# Designing a minibinder against FliT

A tryptophan marks one end of a long, mostly helical site on the flagellar protein FliT from Pseudohongiella nitratireducens. An 87-residue minibinder lays its second helix along this site.

Target sequence: MSESAKNPEKPAPEPAASIQQQWQLIQQMSQQLHNLTRQKAWDQVAALQKKRELALESFFKNDIPAELAAGIAEDVRVMLEQEQAIRDEVQVHQSSLMKESVHLKKLQQRGRSYLAMSQLKRD

Starting binder: DDDSSDLAEAIIPIIEALREQFETIEENDPENPEGRPEQKIQFKLIVYNAILLLFIAKASGLSEEEKEEVAEEAEELIAAARRIIRQ

All structures and binding changes here are computational predictions, not observations. Each trial makes replacements in the parent, the best design so far, and is compared with it. Residues belong to the binder unless marked as the target's.

## Trial 1: E34D/L77Y

Problem: What follows from shortening a loop glutamate and enlarging a helix 3 leucine?

Solution: A large predicted loss, with no reliable pose. In the parent, E34 has no lasting target contact and L77 only grazes target R87, so the contacts do not explain it.

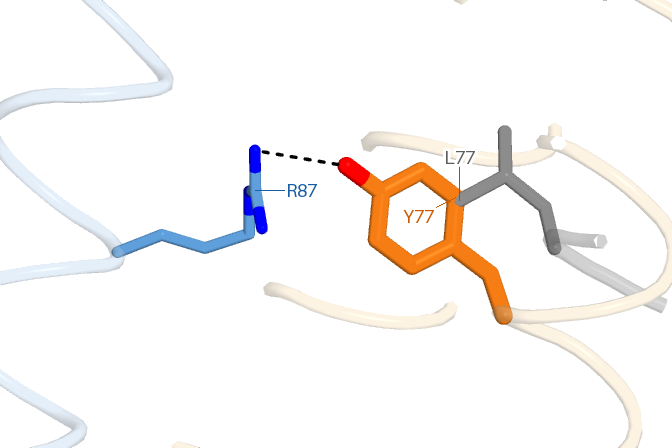
L77Y near target R87, with the old side chain gray, the new one orange and the target's residue blue. Only one of the repeated predictions is pictured each time, with dashes for its possible hydrogen bonds; the discussion ignores those that don't recur across predictions.

## Trial 2: R19Y

Problem: Does tyrosine suit this helix 1 position?

Solution: The variant is predicted to bind worse and is dropped. Neither side chain touches the target steadily, leaving the cause unclear.

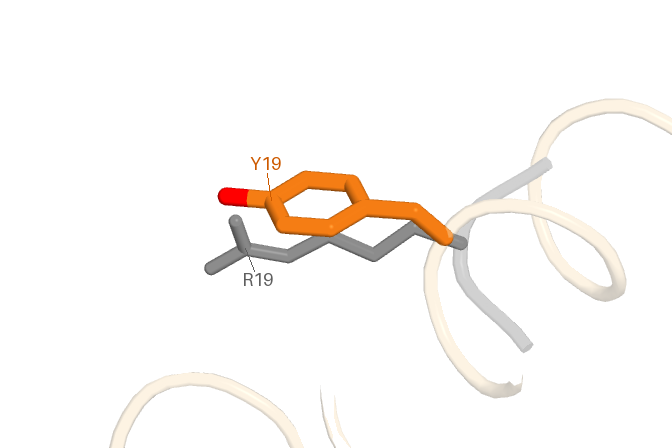
R19Y, with the old binder laid onto the new pose and no target residue close enough to draw.

## Trial 3: Q42D/L45T/N49L

Problem: How does helix 2 take these three replacements?

Solution: They are predicted to impair binding severely, and no dependable pose remains. In the parent, Q42 hydrogen-bonds to the backbone of target R87, L45 packs against target Q49, I86 and R87, and N49 meets target L80 and E83. Shorter side chains at 42 and 45 may fall short of their partners.

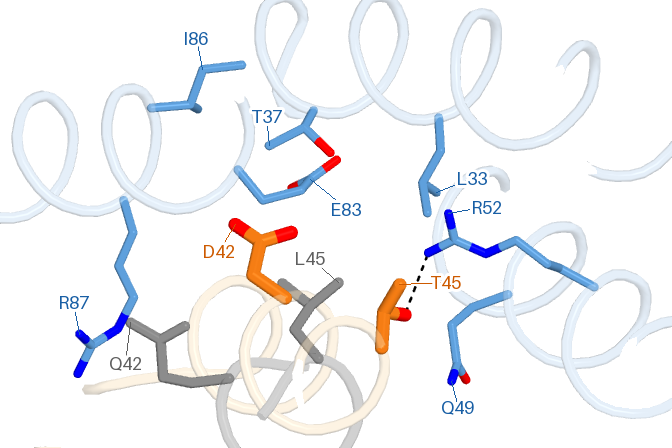
L45T and Q42D, with target residues including Q49, I86 and R87.

## Trial 4: N49S/L53Y/I56L

Problem: What do serine, tyrosine and leucine do farther along helix 2?

Solution: This design is predicted to bind more tightly and becomes the parent. S49 trades asparagine's packing for a hydrogen bond to target R87. Y53 rests on target L80, which leucine only brushed, and L56 adds target A73 to the V76 and R77 contacts. Fuller nonpolar coverage plausibly helps, though no replacement is isolated.

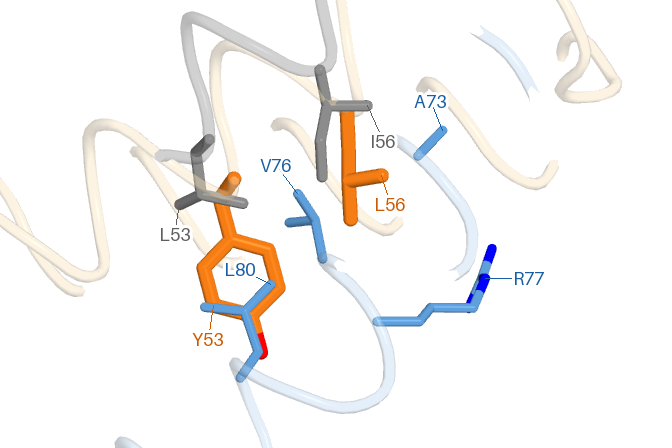
I56L and L53Y beside target A73, V76, R77 and L80.

## Trial 5: L52A/S60D/E66L

Problem: What if helix 2 takes an alanine, a loop an aspartate and helix 3 a leucine?

Solution: The design is predicted to bind far worse and has no trustworthy pose. S60 lacked steady contact and E66 scarcely reached target R77, whereas L52 lay against target L56, V76, M79 and L80. Emptying that hydrophobic patch is the likeliest cause.

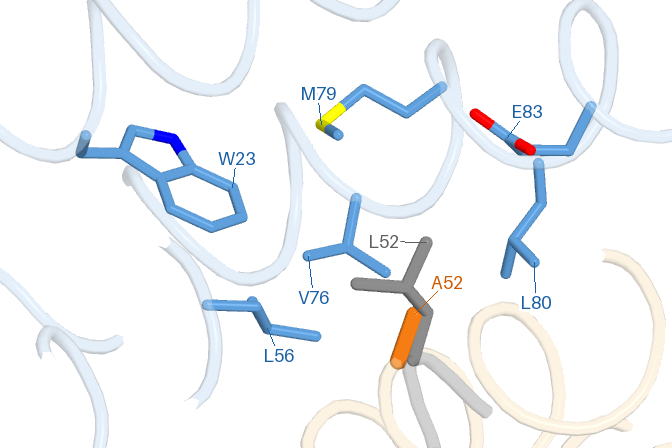
L52A, laid onto the parent's pose, among target L56, V76, M79 and L80.

## Trial 6: G35Q/E38M

Problem: How do glutamine and methionine fare at the start of helix 2?

Solution: The pair is predicted to boost binding and is carried forward. Q35 reaches target M98, where glycine made no steady contact. E38 lay against target Q94 and L97; M38 meets target W42, H93 and Q94. A flexible nonpolar chain probably suits those rings better than a carboxylate, but either replacement could contribute.

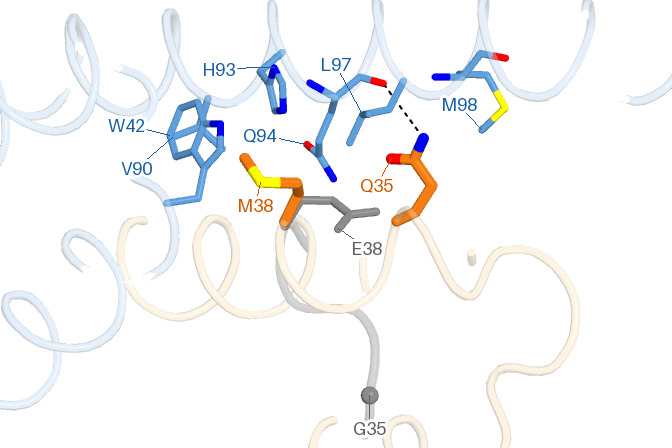
E38M and G35Q with target W42, H93, Q94, L97 and M98.

## Trial 7: Y48T

Problem: What happens when a mid-helix tyrosine becomes threonine?

Solution: Predicted binding is about the same, so the parent stays. Packing against target R52, E53, L56 and E83 gives way to a hydrogen bond with target Q49, and I41 loses target V90. The new bond may offset the lost packing.

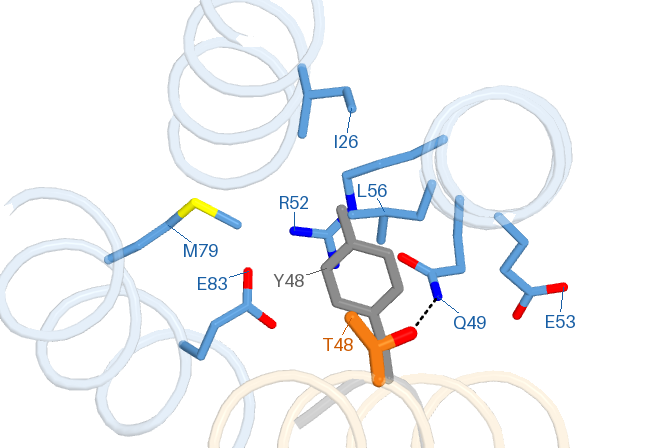
Y48T amid target Q49, R52, E53, L56 and E83.

## Trial 8: F55L

Problem: How does leucine compare with phenylalanine late in helix 2?

Solution: It brings a predicted gain, and this design becomes the parent. L55 keeps target F59, F60 and V76, gives up target I64 and I72, and reaches target W23. Meanwhile L54 gains target F60, L52 gains target E83, and K44 forms a backbone hydrogen bond with target Q49. The smaller side chain may let the helix settle better against this aromatic pocket.

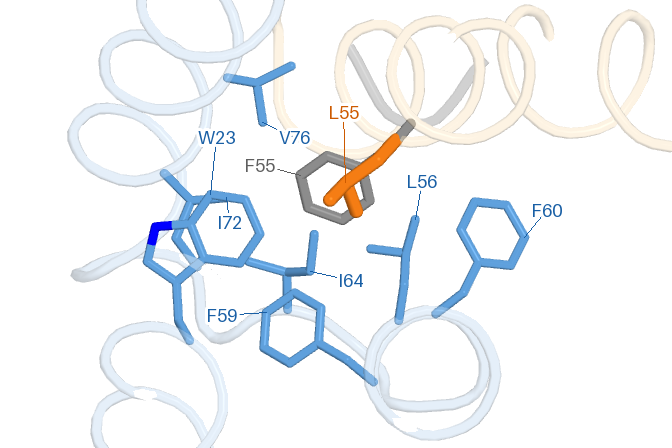
F55L among target W23, F59, F60, I64, I72 and V76.

## Trial 9: Q21E/E26K/K44A

Problem: What comes of changing charges on helices 1 and 2?

Solution: Predicted binding hardly shifts, and the parent is retained. Positions 21 and 26 make no steady contact before or after. A44 only skims target Q49 and E53, losing lysine's salt bridge to the latter. R19 now pairs with target E53, perhaps compensating.

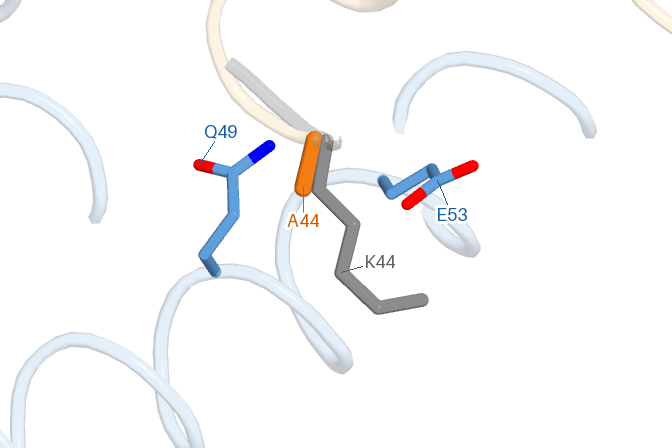
K44A beside target Q49 and E53.

## Trial 10: Y48S/L54Y

Problem: What if helix 2 loses one tyrosine and acquires another?

Solution: The variant is predicted to bind more weakly and is set aside. S48 hydrogen-bonds to target R52 and E83, but tyrosine's packing goes, and I51 and L52 both lose target L56. Y54 touches target F60, as leucine did. Since threonine was tolerated at 48, losing the ring alone seems insufficient; serine's smaller size or Y54 may be responsible.

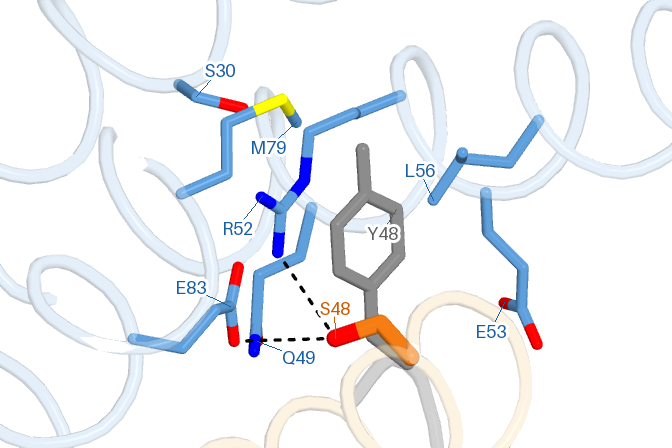
Y48S with target residues including R52, E53, L56 and E83.

## Trial 11: L45V/S49K

Problem: How do valine and lysine fare mid-way along helix 2?

Solution: They are predicted to diminish binding and are not kept. V45 retains target R87 but exchanges target I86 for E83. K49 packs against target L80 and E83 and hydrogen-bonds to target Q84, yet puts a positive charge near target R87, serine's former partner. Q42 also loses that arginine. Repulsion and reduced nonpolar contact may both count.

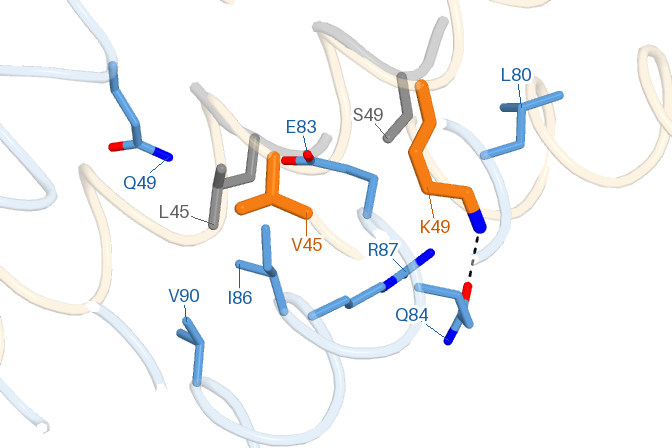
L45V and S49K near target L80, E83, Q84, I86 and R87.

## Trial 12: M38T/K44Y

Problem: What do threonine and tyrosine do early in helix 2?

Solution: The result is a predicted loss, so the parent stands. T38 keeps target Q94 but loses target W42 and H93. Y44 packs along target Q49, K50 and E53, with R19 taking over the salt bridge. E34 loses target L97, and Q42 loses target R87. Threonine's short reach is a plausible cause, though tyrosine may share the blame.

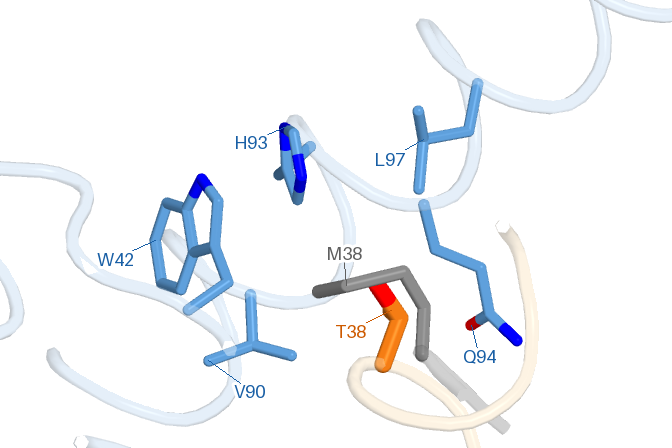
M38T with target W42, V90, H93, Q94 and L97.

## Trial 13: K44A/R82K

Problem: What is the effect of alanine at 44 with lysine in helix 3?

Solution: No real change in binding is predicted, and the parent remains. Position 82 has no steady contact either way. A44 rests against target Q49, and R19 again pairs with target E53. Q42 swaps its hydrogen bond from target R87 to Q91, as it also does in trial 9. Lysine at 44 appears dispensable.

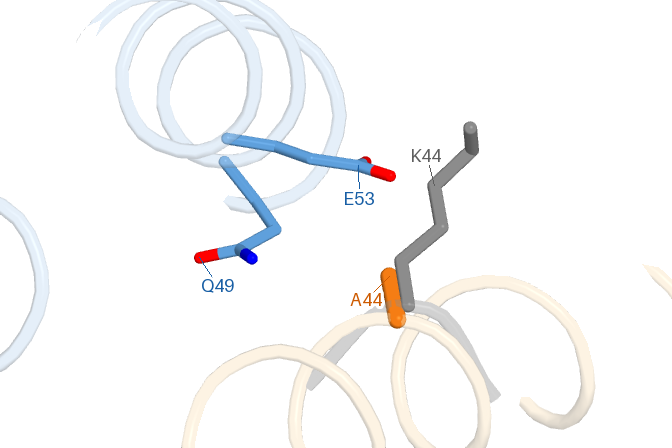
K44A next to target Q49 and E53.

## Trial 14: A8G/S49D/L52I

Problem: How do glycine in helix 1 and aspartate and isoleucine in helix 2 perform?

Solution: The design is predicted to bind worse and is discarded. G8 loses alanine's faint touch on target F60. D49 forms a salt bridge with target R87 but sits near the like-charged target E83. I52 keeps target L56 and L80 while losing target M79 and E83. Repulsion or isoleucine's different branching could outweigh the new bridge.

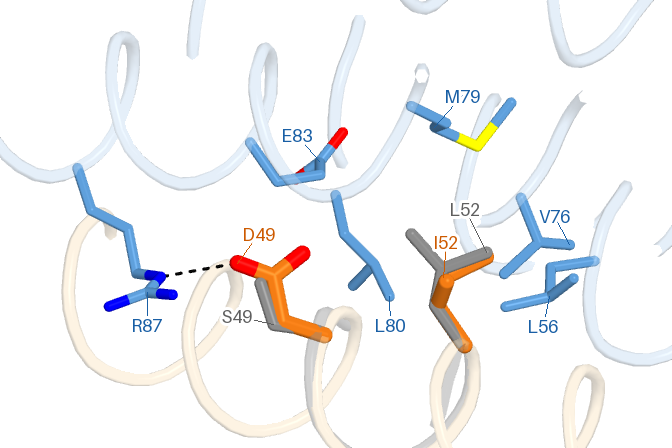
L52I and S49D with target L56, M79, L80, E83 and R87.

## Trial 15: Q42K/I46Q/L52A

Problem: What follows from lysine, glutamine and alanine along helix 2?

Solution: These are predicted to diminish binding sharply, leaving no credible pose. In the parent, Q42 bonds to the backbone of target R87 and I46 grazes that residue, so lysine could meet repulsion there. L52A again removes a large hydrophobic side chain. Both designs carrying it lose their pose, although neither tests it alone.

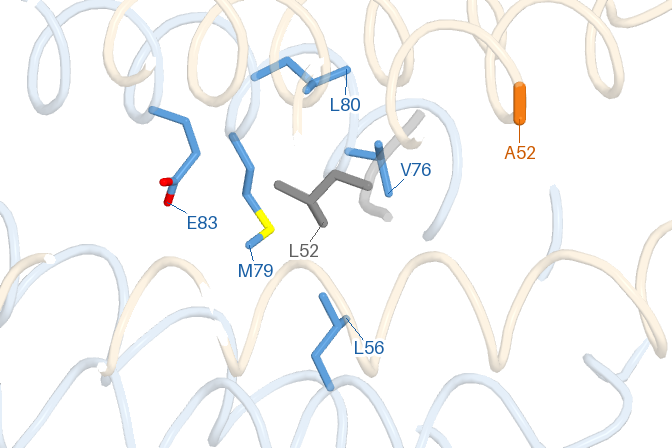
L52A, laid onto the parent's pose, with target L56, V76, M79, L80 and E83.

## Trial 16: S49K/L56K/L77D

Problem: What happens when charges replace a serine and two leucines?

Solution: The variant is predicted to bind more weakly, and the parent is kept. K49 again replaces a hydrogen bond to target R87 with like-charge proximity. K56 holds target V76 but loses target A73 and R77, and D77 loses leucine's light contact with target R87. Both lysines probably fit poorly beside the target's arginines.

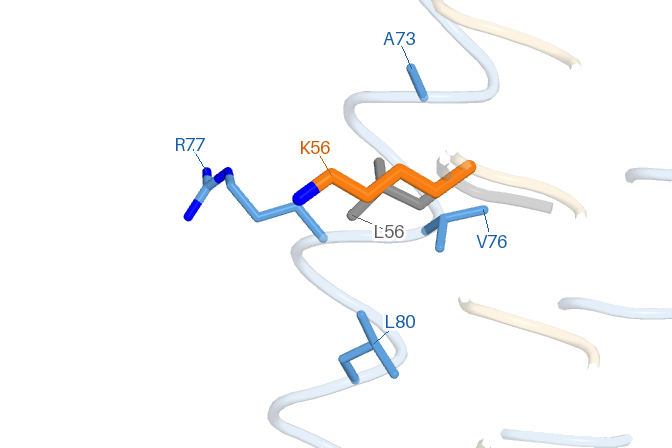
L56K near target A73, V76, R77 and L80.

## What FliT wants from a binder

The best design comes from trial 8 and carries G35Q/E38M/N49S/L53Y/F55L/I56L. It is predicted to bind far better than the start, with a confidently modelled interface.

Final binder: DDDSSDLAEAIIPIIEALREQFETIEENDPENPEQRPMQKIQFKLIVYSAILYLLLAKASGLSEEEKEEVAEEAEELIAAARRIIRQ

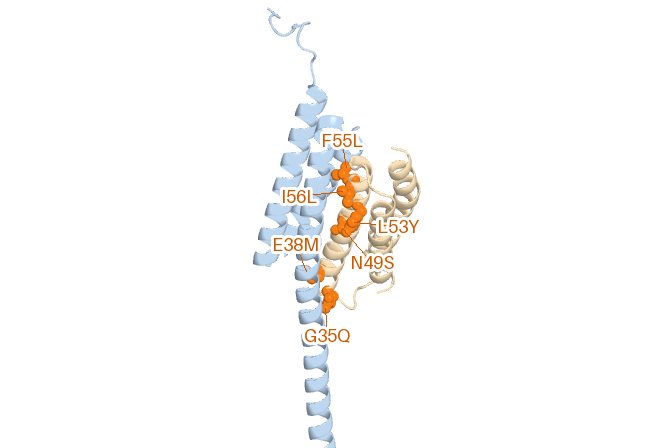
The final complex, with the target pale blue, the binder pale orange and side chains that differ from the start as orange spheres.

The predictions favor a helix with nonpolar anchors along its length. At one end, M38 and I41 cover target W42, with Q35 nearby. In the middle, L45 meets target I86, L52 fills the patch around target L56, M79 and L80, and Y53 also covers target L80. At the other end, L55 fits among target W23, F59 and F60, and L56 lies over target A73 and V76. Of these, only leucine at 55 is supported by a single replacement.

Beside target R87, the predictions favor neutral hydrogen-bonding side chains, Q42 and S49. With target E83 also close, either charge at 49 finds a like-charged neighbor. Position 44 tolerates alanine, and 48 tolerates threonine.

The changes to avoid, each seen only in combination, are shortening 38, 45 or 52 and placing charge at 42, 49 or 56. Positions with little target contact also deserve care, as the predicted loss from R19Y shows.